Side-chain changes in an antibody Fv against a Bacteroidota DNA alkylation repair protein

Target, a DNA alkylation repair protein from Bacteroidota (possibly one domain): MILPLCFERIQFIPYLDLIEKYSFDSRNFVKKAVNWALRQIGKRNKELGILALHCSQRILLQQHKSAQWIAKDAIRELNDKWN

Starting Fv, with heavy (H:) and light (L:) chains each numbered sequentially: VH: QVQLVQSGAEVKKPGSSVKVSCKASGGSISDYLISWVRQAPGQGLEWMGWILARYDLENYAQKFQGRVIITADESSNTAYMELNSLKSEDTAVYYCAKDLQSLRDRSGPILSRAFDIWGQGTMVTVSS VL: DIVLTQTPLSLPVSLGDQASISCRSSQSLLDEYLNTFLHWYLQKPGQSPKLLIYKLSNRFSGVPDRFSGSGSGTDFTLKISRVEAEDLGVYFCSQALVLLSTTFGAGTKLELK

Structure prediction before any mutation:
Amino acid sequence: MILPLCFERIQFIPYLDLIEKYSFDSRNFVKKAVNWALRQIGKRNKELGILALHCSQRILLQQHKSAQWIAKDAIRELNDKWN
Amino acid sequence: QVQLVQSGAEVKKPGSSVKVSCKASGGSISDYLISWVRQAPGQGLEWMGWILARYDLENYAQKFQGRVIITADESSNTAYMELNSLKSEDTAVYYCAKDLQSLRDRSGPILSRAFDIWGQGTMVTVSS
Amino acid sequence: DIVLTQTPLSLPVSLGDQASISCRSSQSLLDEYLNTFLHWYLQKPGQSPKLLIYKLSNRFSGVPDRFSGSGSGTDFTLKISRVEAEDLGVYFCSQALVLLSTTFGAGTKLELK
Repeated sequence: MILPLCFERIQFIPYLDLIEKYSFDSRNFVKKAVNWALRQIGKRNKELGILALHCSQRILLQQHKSAQWIAKDAIRELNDKWN
Repeated sequence: QVQLVQSGAEVKKPGSSVKVSCKASGGSISDYLISWVRQAPGQGLEWMGWILARYDLENYAQKFQGRVIITADESSNTAYMELNSLKSEDTAVYYCAKDLQSLRDRSGPILSRAFDIWGQGTMVTVSS
Repeated sequence: DIVLTQTPLSLPVSLGDQASISCRSSQSLLDEYLNTFLHWYLQKPGQSPKLLIYKLSNRFSGVPDRFSGSGSGTDFTLKISRVEAEDLGVYFCSQALVLLSTTFGAGTKLELK
């Protein structure tokens, strides 16, 4: 039980790093894909939800409109799911 | 340096609504996460929700979802909490409070939600 | 839902005593960046709460060094090395895991014997 959860965290951390890296790409298709990936990771379980929310907060604070849109949308959905 | 001043006490009937204001001075409300917390007489603290006015983003405690609306008016530097369908159990002091950390601090901190500045509190009494 | 359980609910002391207040979380409060989102407040009668300790062990500005916070993952302690009269009141712990809800413990009343 514990081992599968640790394995999932390890698998998704690199994807969260990529999500943050591409969050300032303003191309509409990239923006939507990055947002979708962030939300899908964060909905997987509560531990990944917390990691995705940390990522979303860092993205929100980048002072970039595409990043803010990505993060705001993700935060709203993940708060609804894991509150 | 930042101060939060709340509107005055209110007496309400069951079924009505109340809207409490929280005016900031010495800083902009758009720079901080603002939370609302209530305390029934003789009881502990109960978090109701927060707002990030800069991003028009809010979150509510499940207990209050559907009854509470938290808003902000950046031009008046004022946050608001509206609680609808009041019951006698809603009799409490309502506080606004700000997060210790500023949204303008880009050194990368995660908002702590440690509340360093609190308003003076607004007593709302719900009685028939 | 993260539950914070404070013990004791009432702590009678004499001035000059050491005091120790416990807060236990139903879930770990440690994030992957080694931050612990556990805070302590003091509320004196008729006043708003005042921040004492944030993120486990950081004393807020102006808080005397007789206050200290410690703990791990789920078990947390606020210690007062030598209680003074101005320390009397109700102590609350609170938790805040990133952008989710915040909860408070029920409070511990520090009062004279």

Nothing here is measured in the laboratory; the structures and the effects on binding are all computed.

Round 1. The change H:p.Gln101Ser shortens a CDR-H3 residue that has no stable contact with the target. The predicted verdict is reduced binding, and the starting design remains the parent. H:Ser101 makes no stable contact either. Elsewhere, light-chain backbone hydrogen bonds to target Asn79 and Asn83 disappear while other polar contacts form, so the effect may be indirect, through the shape of the loop.

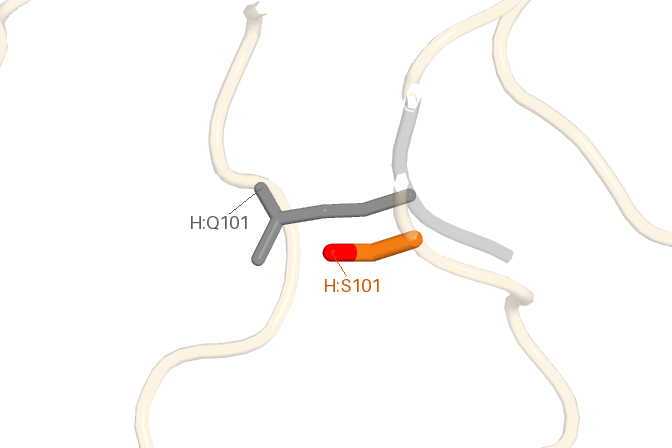
H:p.Gln101Ser, with no target residue near enough to draw; close-ups show old side chains in gray, new ones in orange and target residues in blue. Here and below, any dashes link polar atoms that lie close in one sampled model; the text goes by what most predictions agree on, which may be fewer bonds.

Round 2. H:p.Arg104Asn removes a positive charge from CDR-H3, at another position without lasting target contact. Relative to the parent, it makes the predicted interaction stronger, and it is carried forward. H:Asn104 also stays clear of the target, and L:Leu99 loses its backbone hydrogen bond to target Asn79. The contacts do not explain the gain, though less positive charge may suit a site bearing several arginines and lysines.

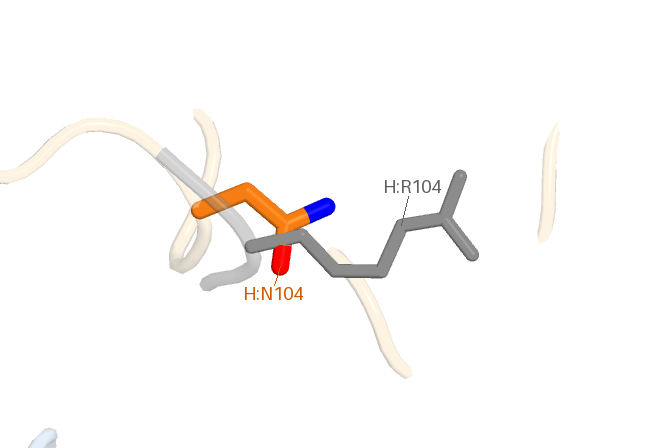
H:p.Arg104Asn, with no target residue close enough to be shown.

Round 3. H:p.Leu52Met in CDR-H2 is paired with L:p.Leu100Tyr in CDR-L3. H:Leu52 only grazes target Leu60, while L:Leu100 rests against target Leu53, Asn79, Trp82 and Asn83. With both changes, predicted binding improves, and the pair enters the parent. The flexible H:Met52 now packs against target Leu60, and L:Tyr100 meets the same four residues with a broader, aromatic surface. L:Glu32 and the L:Leu97 backbone also gain hydrogen bonds to target His54. Fuller packing is a plausible cause, but neither change can be credited alone.

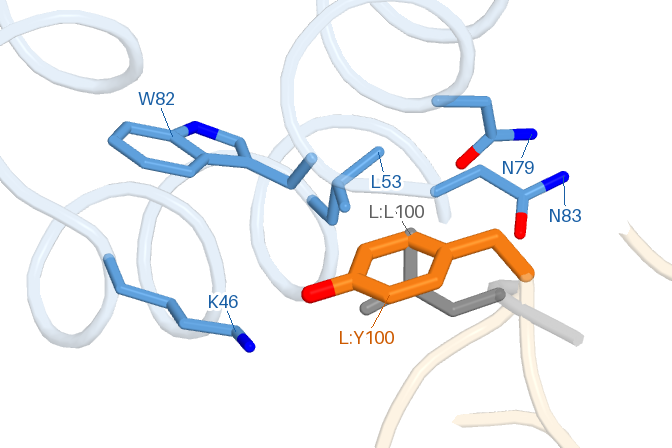
L:p.Leu100Tyr with target Lys46, Leu53, Asn79, Trp82 and Asn83.

Round 4. H:p.Tyr55Val and L:p.Tyr100Leu replace two aromatic residues. H:Tyr55, in CDR-H2, lies against target Leu60, Gln68 and Lys72 and hydrogen-bonds to Lys72 through the backbone; L:Tyr100 covers target Leu53, Asn79, Trp82 and Asn83. On evaluation, this binder is predicted to bind more weakly than the parent, which is kept. H:Val55 retains the backbone bond but packs only against target Leu60, and L:Leu100 reaches only target Leu53. Both smaller side chains cover less surface, and either may account for the loss.

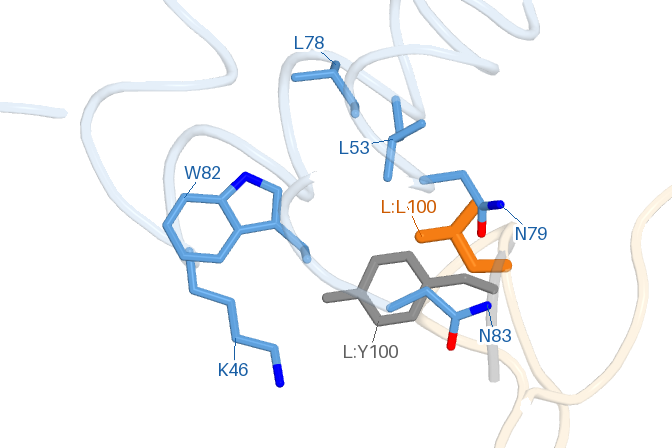
L:p.Tyr100Leu with target Lys46, Leu53, Leu78, Asn79, Trp82 and Asn83.

Round 5. L:p.Glu32Leu replaces a CDR-L1 glutamate that touches target Leu51 and His54, hydrogen-bonds to His54 and forms a salt bridge with Arg58. Assessed computationally, the binder underperforms the parent by a wide margin and is dropped. L:Leu32 finds nonpolar contacts with target Ile13 and Leu51 but can make neither polar interaction. The carboxylate appears to be worth much more here than hydrophobic contact.

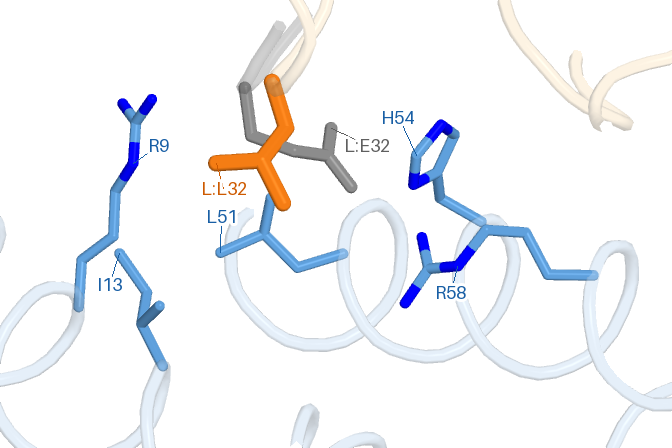
L:p.Glu32Leu with target Arg9, Ile13, Leu51, His54 and Arg58.

Round 6. L:p.Tyr33Trp is combined with L:p.Tyr100Ala. L:Tyr33, in CDR-L1, lies against target Arg58 and hydrogen-bonds to it, and L:Tyr100 covers the patch around target Leu53 and Trp82. The predicted verdict is greatly reduced binding, so the parent stands. The variant has no reliable modelled placement from which to read contacts. Tryptophan adds bulk and lacks the hydroxyl, while alanine offers almost no packing surface; either could be responsible.

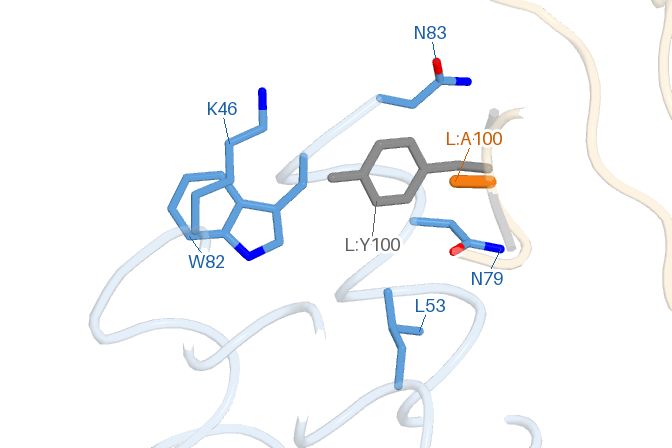
L:p.Tyr100Ala overlaid on the parent's pose, with target Lys46, Leu53, Asn79, Trp82 and Asn83.

Round 7. H:p.Leu103Val accompanies L:p.Leu97Arg. H:Leu103, in CDR-H3, contacts target Leu61, while L:Leu97, in CDR-L3, contacts target Ile50 and has a backbone hydrogen bond to target His54. Relative to the parent, the pair makes the predicted interaction far weaker and is discarded. The shorter H:Val103 only brushes target Leu61 and Gln63. L:Arg97 keeps both earlier contacts but brings a positive charge close to target Arg9. Repulsion and looser packing may both contribute.

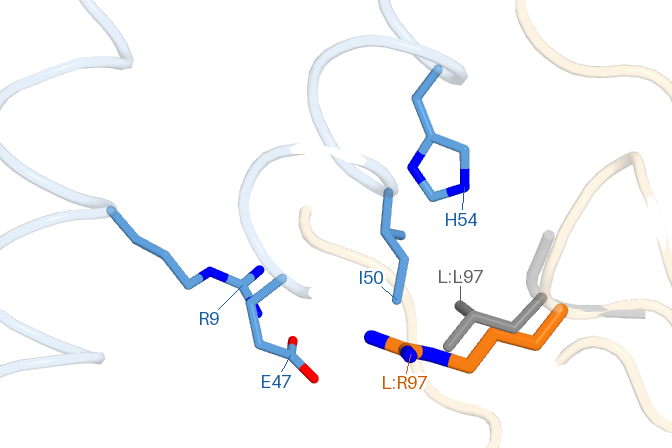
L:p.Leu97Arg with target Arg9, Glu47, Ile50 and His54.

Round 8. H:p.Leu57Gln puts a polar amide in place of a CDR-H2 leucine that sits against target Ile75 and Arg76. With this change, predicted binding weakens sharply, and the parent is retained. The model cannot place the variant on the target with confidence. Leucine probably suits the nonpolar surface of the isoleucine and the arginine's carbon chain, where an amide would shed water with little compensation.

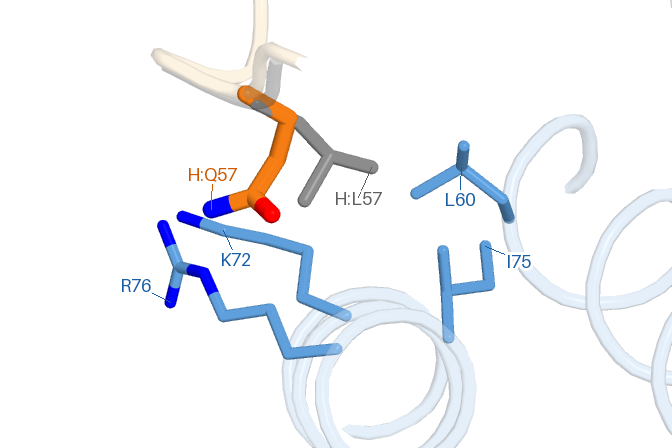
H:p.Leu57Gln superimposed on the parent's pose, with target Leu60, Lys72, Ile75 and Arg76.

Round 9. L:p.Glu32Asp shortens the acid that bonds to target His54 and Arg58, and L:p.Tyr100Arg replaces the ring beside target Leu53 and Trp82. On evaluation, this binder is predicted to bind far more weakly than the parent and is set aside. No dependable binding geometry emerges. Aspartate may be too short for glutamate's partners, and arginine may fit poorly against a partly hydrophobic patch, but the two effects cannot be separated.

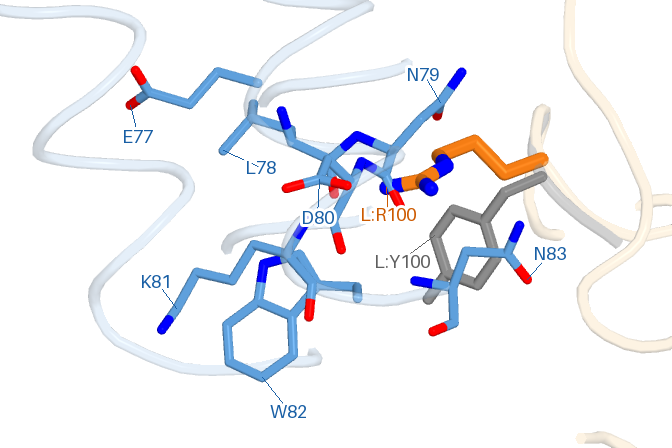
L:p.Tyr100Arg laid onto the parent's pose, with target residues Glu77 through Asn83.

Round 10. L:p.Leu99Phe enlarges a CDR-L3 residue that contacts target Gln57 and Ile75. Assessed computationally, the binder performs much like the parent, which stays in place. L:Phe99 keeps both contacts and adds target Leu53, while L:Leu97 loses touch with target Ile50. The position seems to have room for a larger hydrophobic side chain without rewarding it.

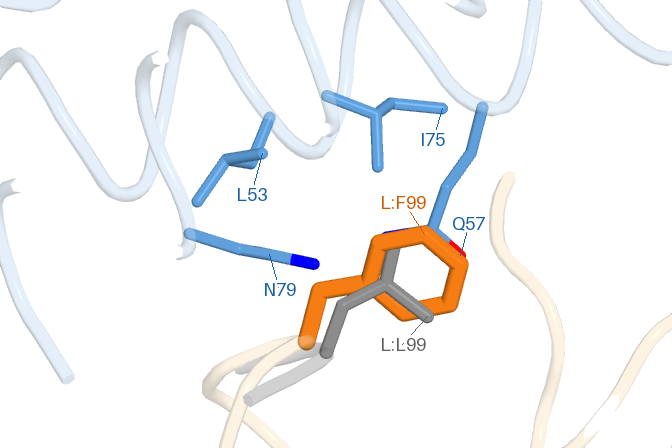
L:p.Leu99Phe with target Leu53, Gln57, Ile75 and Asn79.

Round 11. L:p.Glu32Asn neutralizes the partner of target His54 and Arg58, and L:p.Leu99Pro replaces the leucine against target Gln57 and Ile75. The predicted verdict is much reduced binding, and neither change is kept. L:Asn32 has no stable target contact, L:Pro99 touches target Leu53 and His54 instead, and L:Tyr100 loses target Trp82. Losing the glutamate could suffice, given round 5, although proline may also distort CDR-L3.

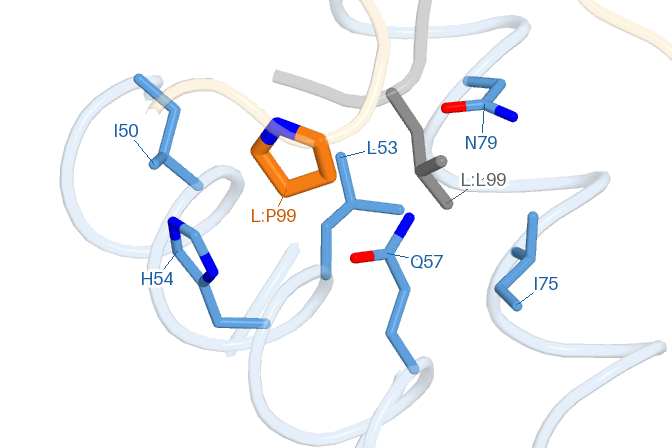
L:p.Leu99Pro with target Ile50, Leu53, His54, Gln57, Ile75 and Asn79.

Round 12. H:p.Arg106Ile replaces a CDR-H3 arginine that only skims target Leu61, Gln62 and Gln63. Relative to the parent, it makes the predicted interaction neither clearly stronger nor weaker, and it is not adopted. H:Ile106 has just a glancing contact with target Leu61. This peripheral side chain probably contributes little in either form, and the result shows that removing a positive charge does not always help.

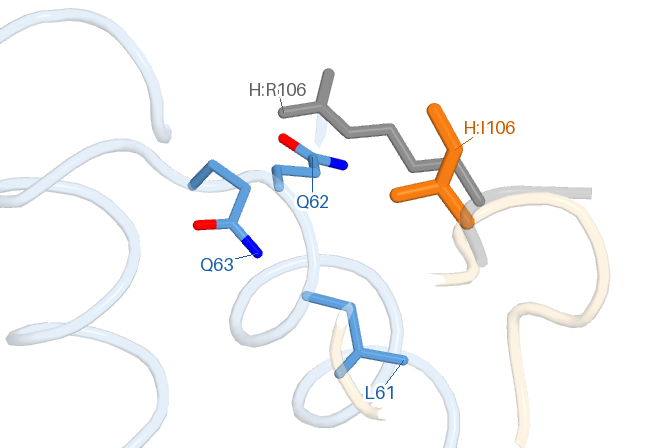
H:p.Arg106Ile with target Leu61, Gln62 and Gln63.

Round 13. H:p.Tyr55Phe removes the hydroxyl from the ring against target Leu60, Gln68 and Lys72, and H:p.Pro109Lys replaces a CDR-H3 proline that contacts target Arg58. With both changes, predicted binding improves, and this design becomes the parent. H:Phe55 keeps the earlier contacts, including the backbone bond, and adds target Leu61, which H:Lys109 only grazes. H:Leu57 extends to target Leu60 and Lys72, while L:Tyr33 loses its hydrogen bond to target Arg58. Closer hydrophobic packing or a less constrained CDR-H3 could explain the gain; neither change is tested alone.

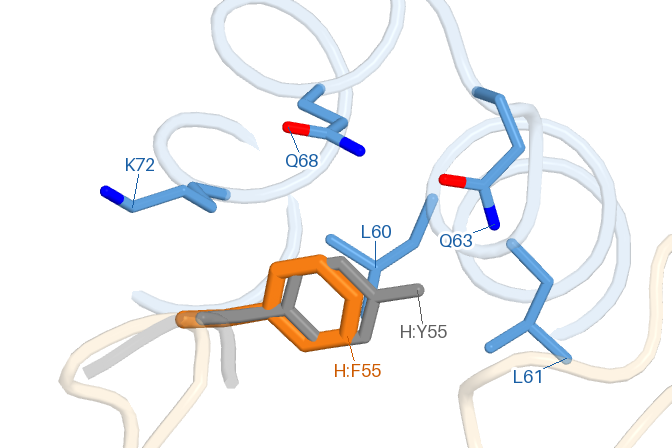
H:p.Tyr55Phe with target Leu60, Leu61, Gln63, Gln68 and Lys72.

Round 14. L:p.Tyr100Asp substitutes a short acid for the ring covering target Leu53, Asn79, Trp82 and Asn83. On evaluation, this binder is predicted to bind far more weakly than the parent and is dropped. L:Asp100 touches and hydrogen-bonds to target Asn79 but loses the other three. The new bond probably cannot repay the lost packing and the cost of placing a charge beside nonpolar residues.

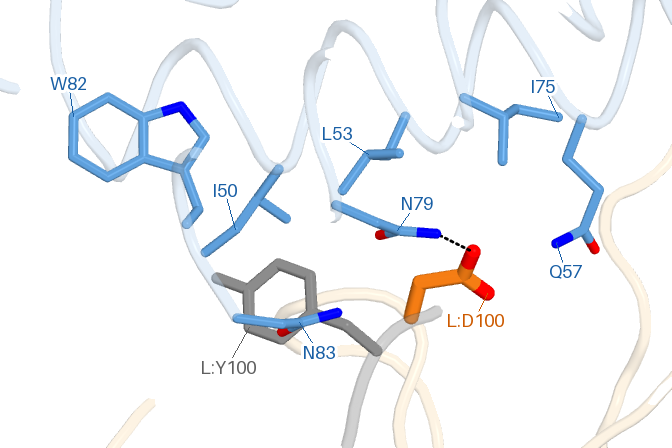
L:p.Tyr100Asp with target Ile50, Leu53, Gln57, Ile75, Asn79, Trp82 and Asn83.

Round 15. H:p.Leu111Asp replaces a CDR-H3 leucine that rests against target Leu61 and has a backbone hydrogen bond to target Gln57. Assessed computationally, the binder underperforms the parent, which is retained. H:Asp111 holds neither contact, and neighboring H:Ile110 gains target Leu61 while losing His54. The leucine likely seats this part of the loop, whereas a carboxylate favors solvent.

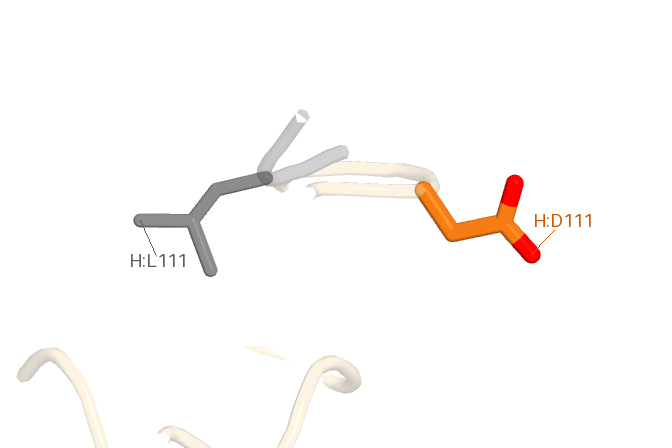
H:p.Leu111Asp, with the parent laid onto the variant's pose and no target residue near enough to draw.

Round 16. H:p.Phe55Asn puts a small amide in place of the ring against target Leu60, Leu61, Gln68 and Lys72. The predicted verdict is reduced binding, and the parent is unchanged. Like valine in round 4, H:Asn55 keeps the backbone bond but packs only against target Leu60. A new salt bridge between H:Asp56 and target Lys72 does not make up the difference, suggesting that the ring's broad surface matters.

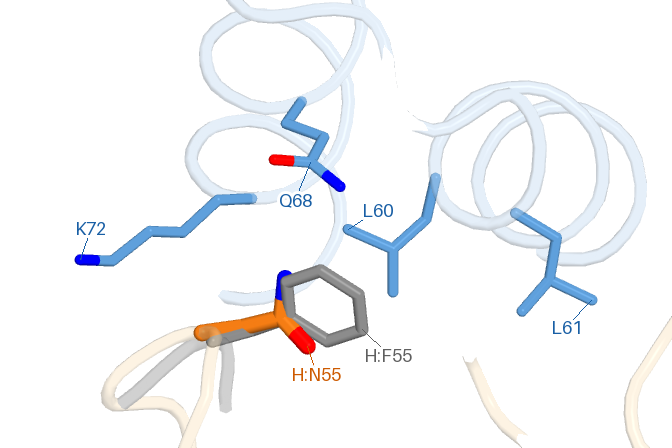
H:p.Phe55Asn with target Leu60, Leu61, Gln68 and Lys72.

Round 17. H:p.Ile110Asn is paired with L:p.Tyr100Thr. H:Ile110, in CDR-H3, contacts target His54, Gln57 and Arg58, and L:Tyr100 covers target Leu53, Asn79, Trp82 and Asn83. Relative to the parent, the pair leaves the predicted interaction about as strong and is not carried forward. H:Asn110 hydrogen-bonds to target His54 and Arg58, L:Tyr33 regains its bond to that arginine, and L:Thr100 keeps only target Leu53 and Asn79. The polar gains may offset the lost packing, or each change may be nearly neutral.

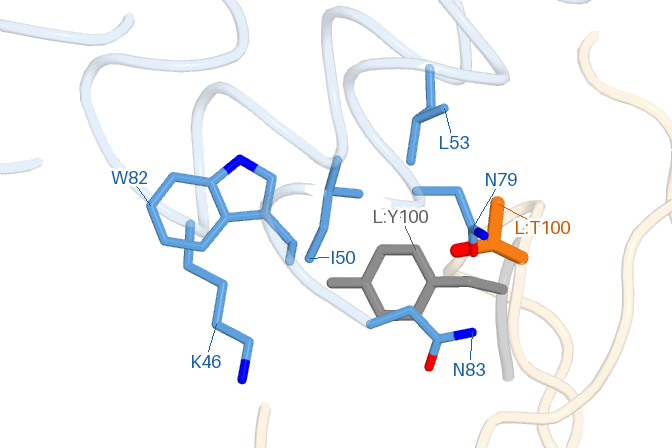
L:p.Tyr100Thr with target Lys46, Ile50, Leu53, Asn79, Trp82 and Asn83.

The best design is that of round 13, carrying H:p.Leu52Met, H:p.Tyr55Phe, H:p.Arg104Asn, H:p.Pro109Lys and L:p.Leu100Tyr. Its interface is modelled with confidence, and it is predicted to bind far better than the starting Fv.

Final sequence: VH: QVQLVQSGAEVKKPGSSVKVSCKASGGSISDYLISWVRQAPGQGLEWMGWIMARFDLENYAQKFQGRVIITADESSNTAYMELNSLKSEDTAVYYCAKDLQSLNDRSGKILSRAFDIWGQGTMVTVSS VL: DIVLTQTPLSLPVSLGDQASISCRSSQSLLDEYLNTFLHWYLQKPGQSPKLLIYKLSNRFSGVPDRFSGSGSGTDFTLKISRVEAEDLGVYFCSQALVLYSTTFGAGTKLELK

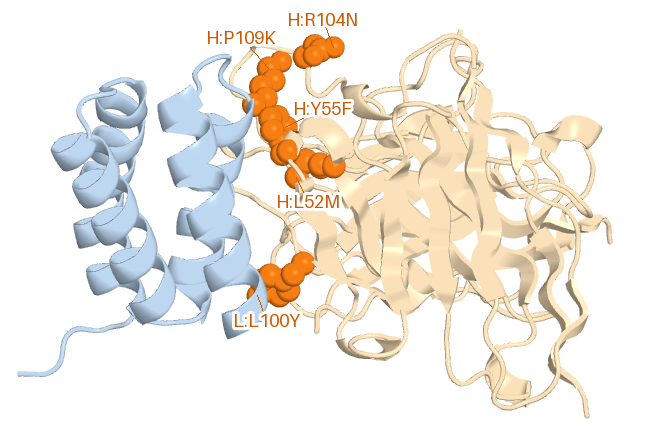
The final complex, with the target in pale blue, the binder in pale orange and side chains that differ from the start as orange spheres.

Against this largely helical site, the predictions favor hydrophobic packing alongside a well-placed acid. Target Leu60, Leu61, Lys72 and Ile75 are best served by an aromatic ring at H:55 and leucines at H:57 and H:111, with H:Met52 and H:Leu103 adding contact. Target His54 and Arg58 favor glutamate at L:32, where every replacement tried, even aspartate, belongs to a design with much weaker predicted binding. Around target Leu53 and Trp82, the predictions favor an uncharged residue at L:100, with tyrosine covering the patch and threonine tolerated alongside H:Asn110. L:99 accepts leucine or phenylalanine, and H:106 arginine or isoleucine.

The predictions disfavor small side chains at H:55, glutamine at H:57, aspartate at H:111 or L:100, loss of L:Glu32 and, less certainly, a positive charge near target Arg9. Even without touching the target, CDR-H3 positions can matter: the predictions prefer glutamine to serine at H:101 and asparagine to arginine at H:104.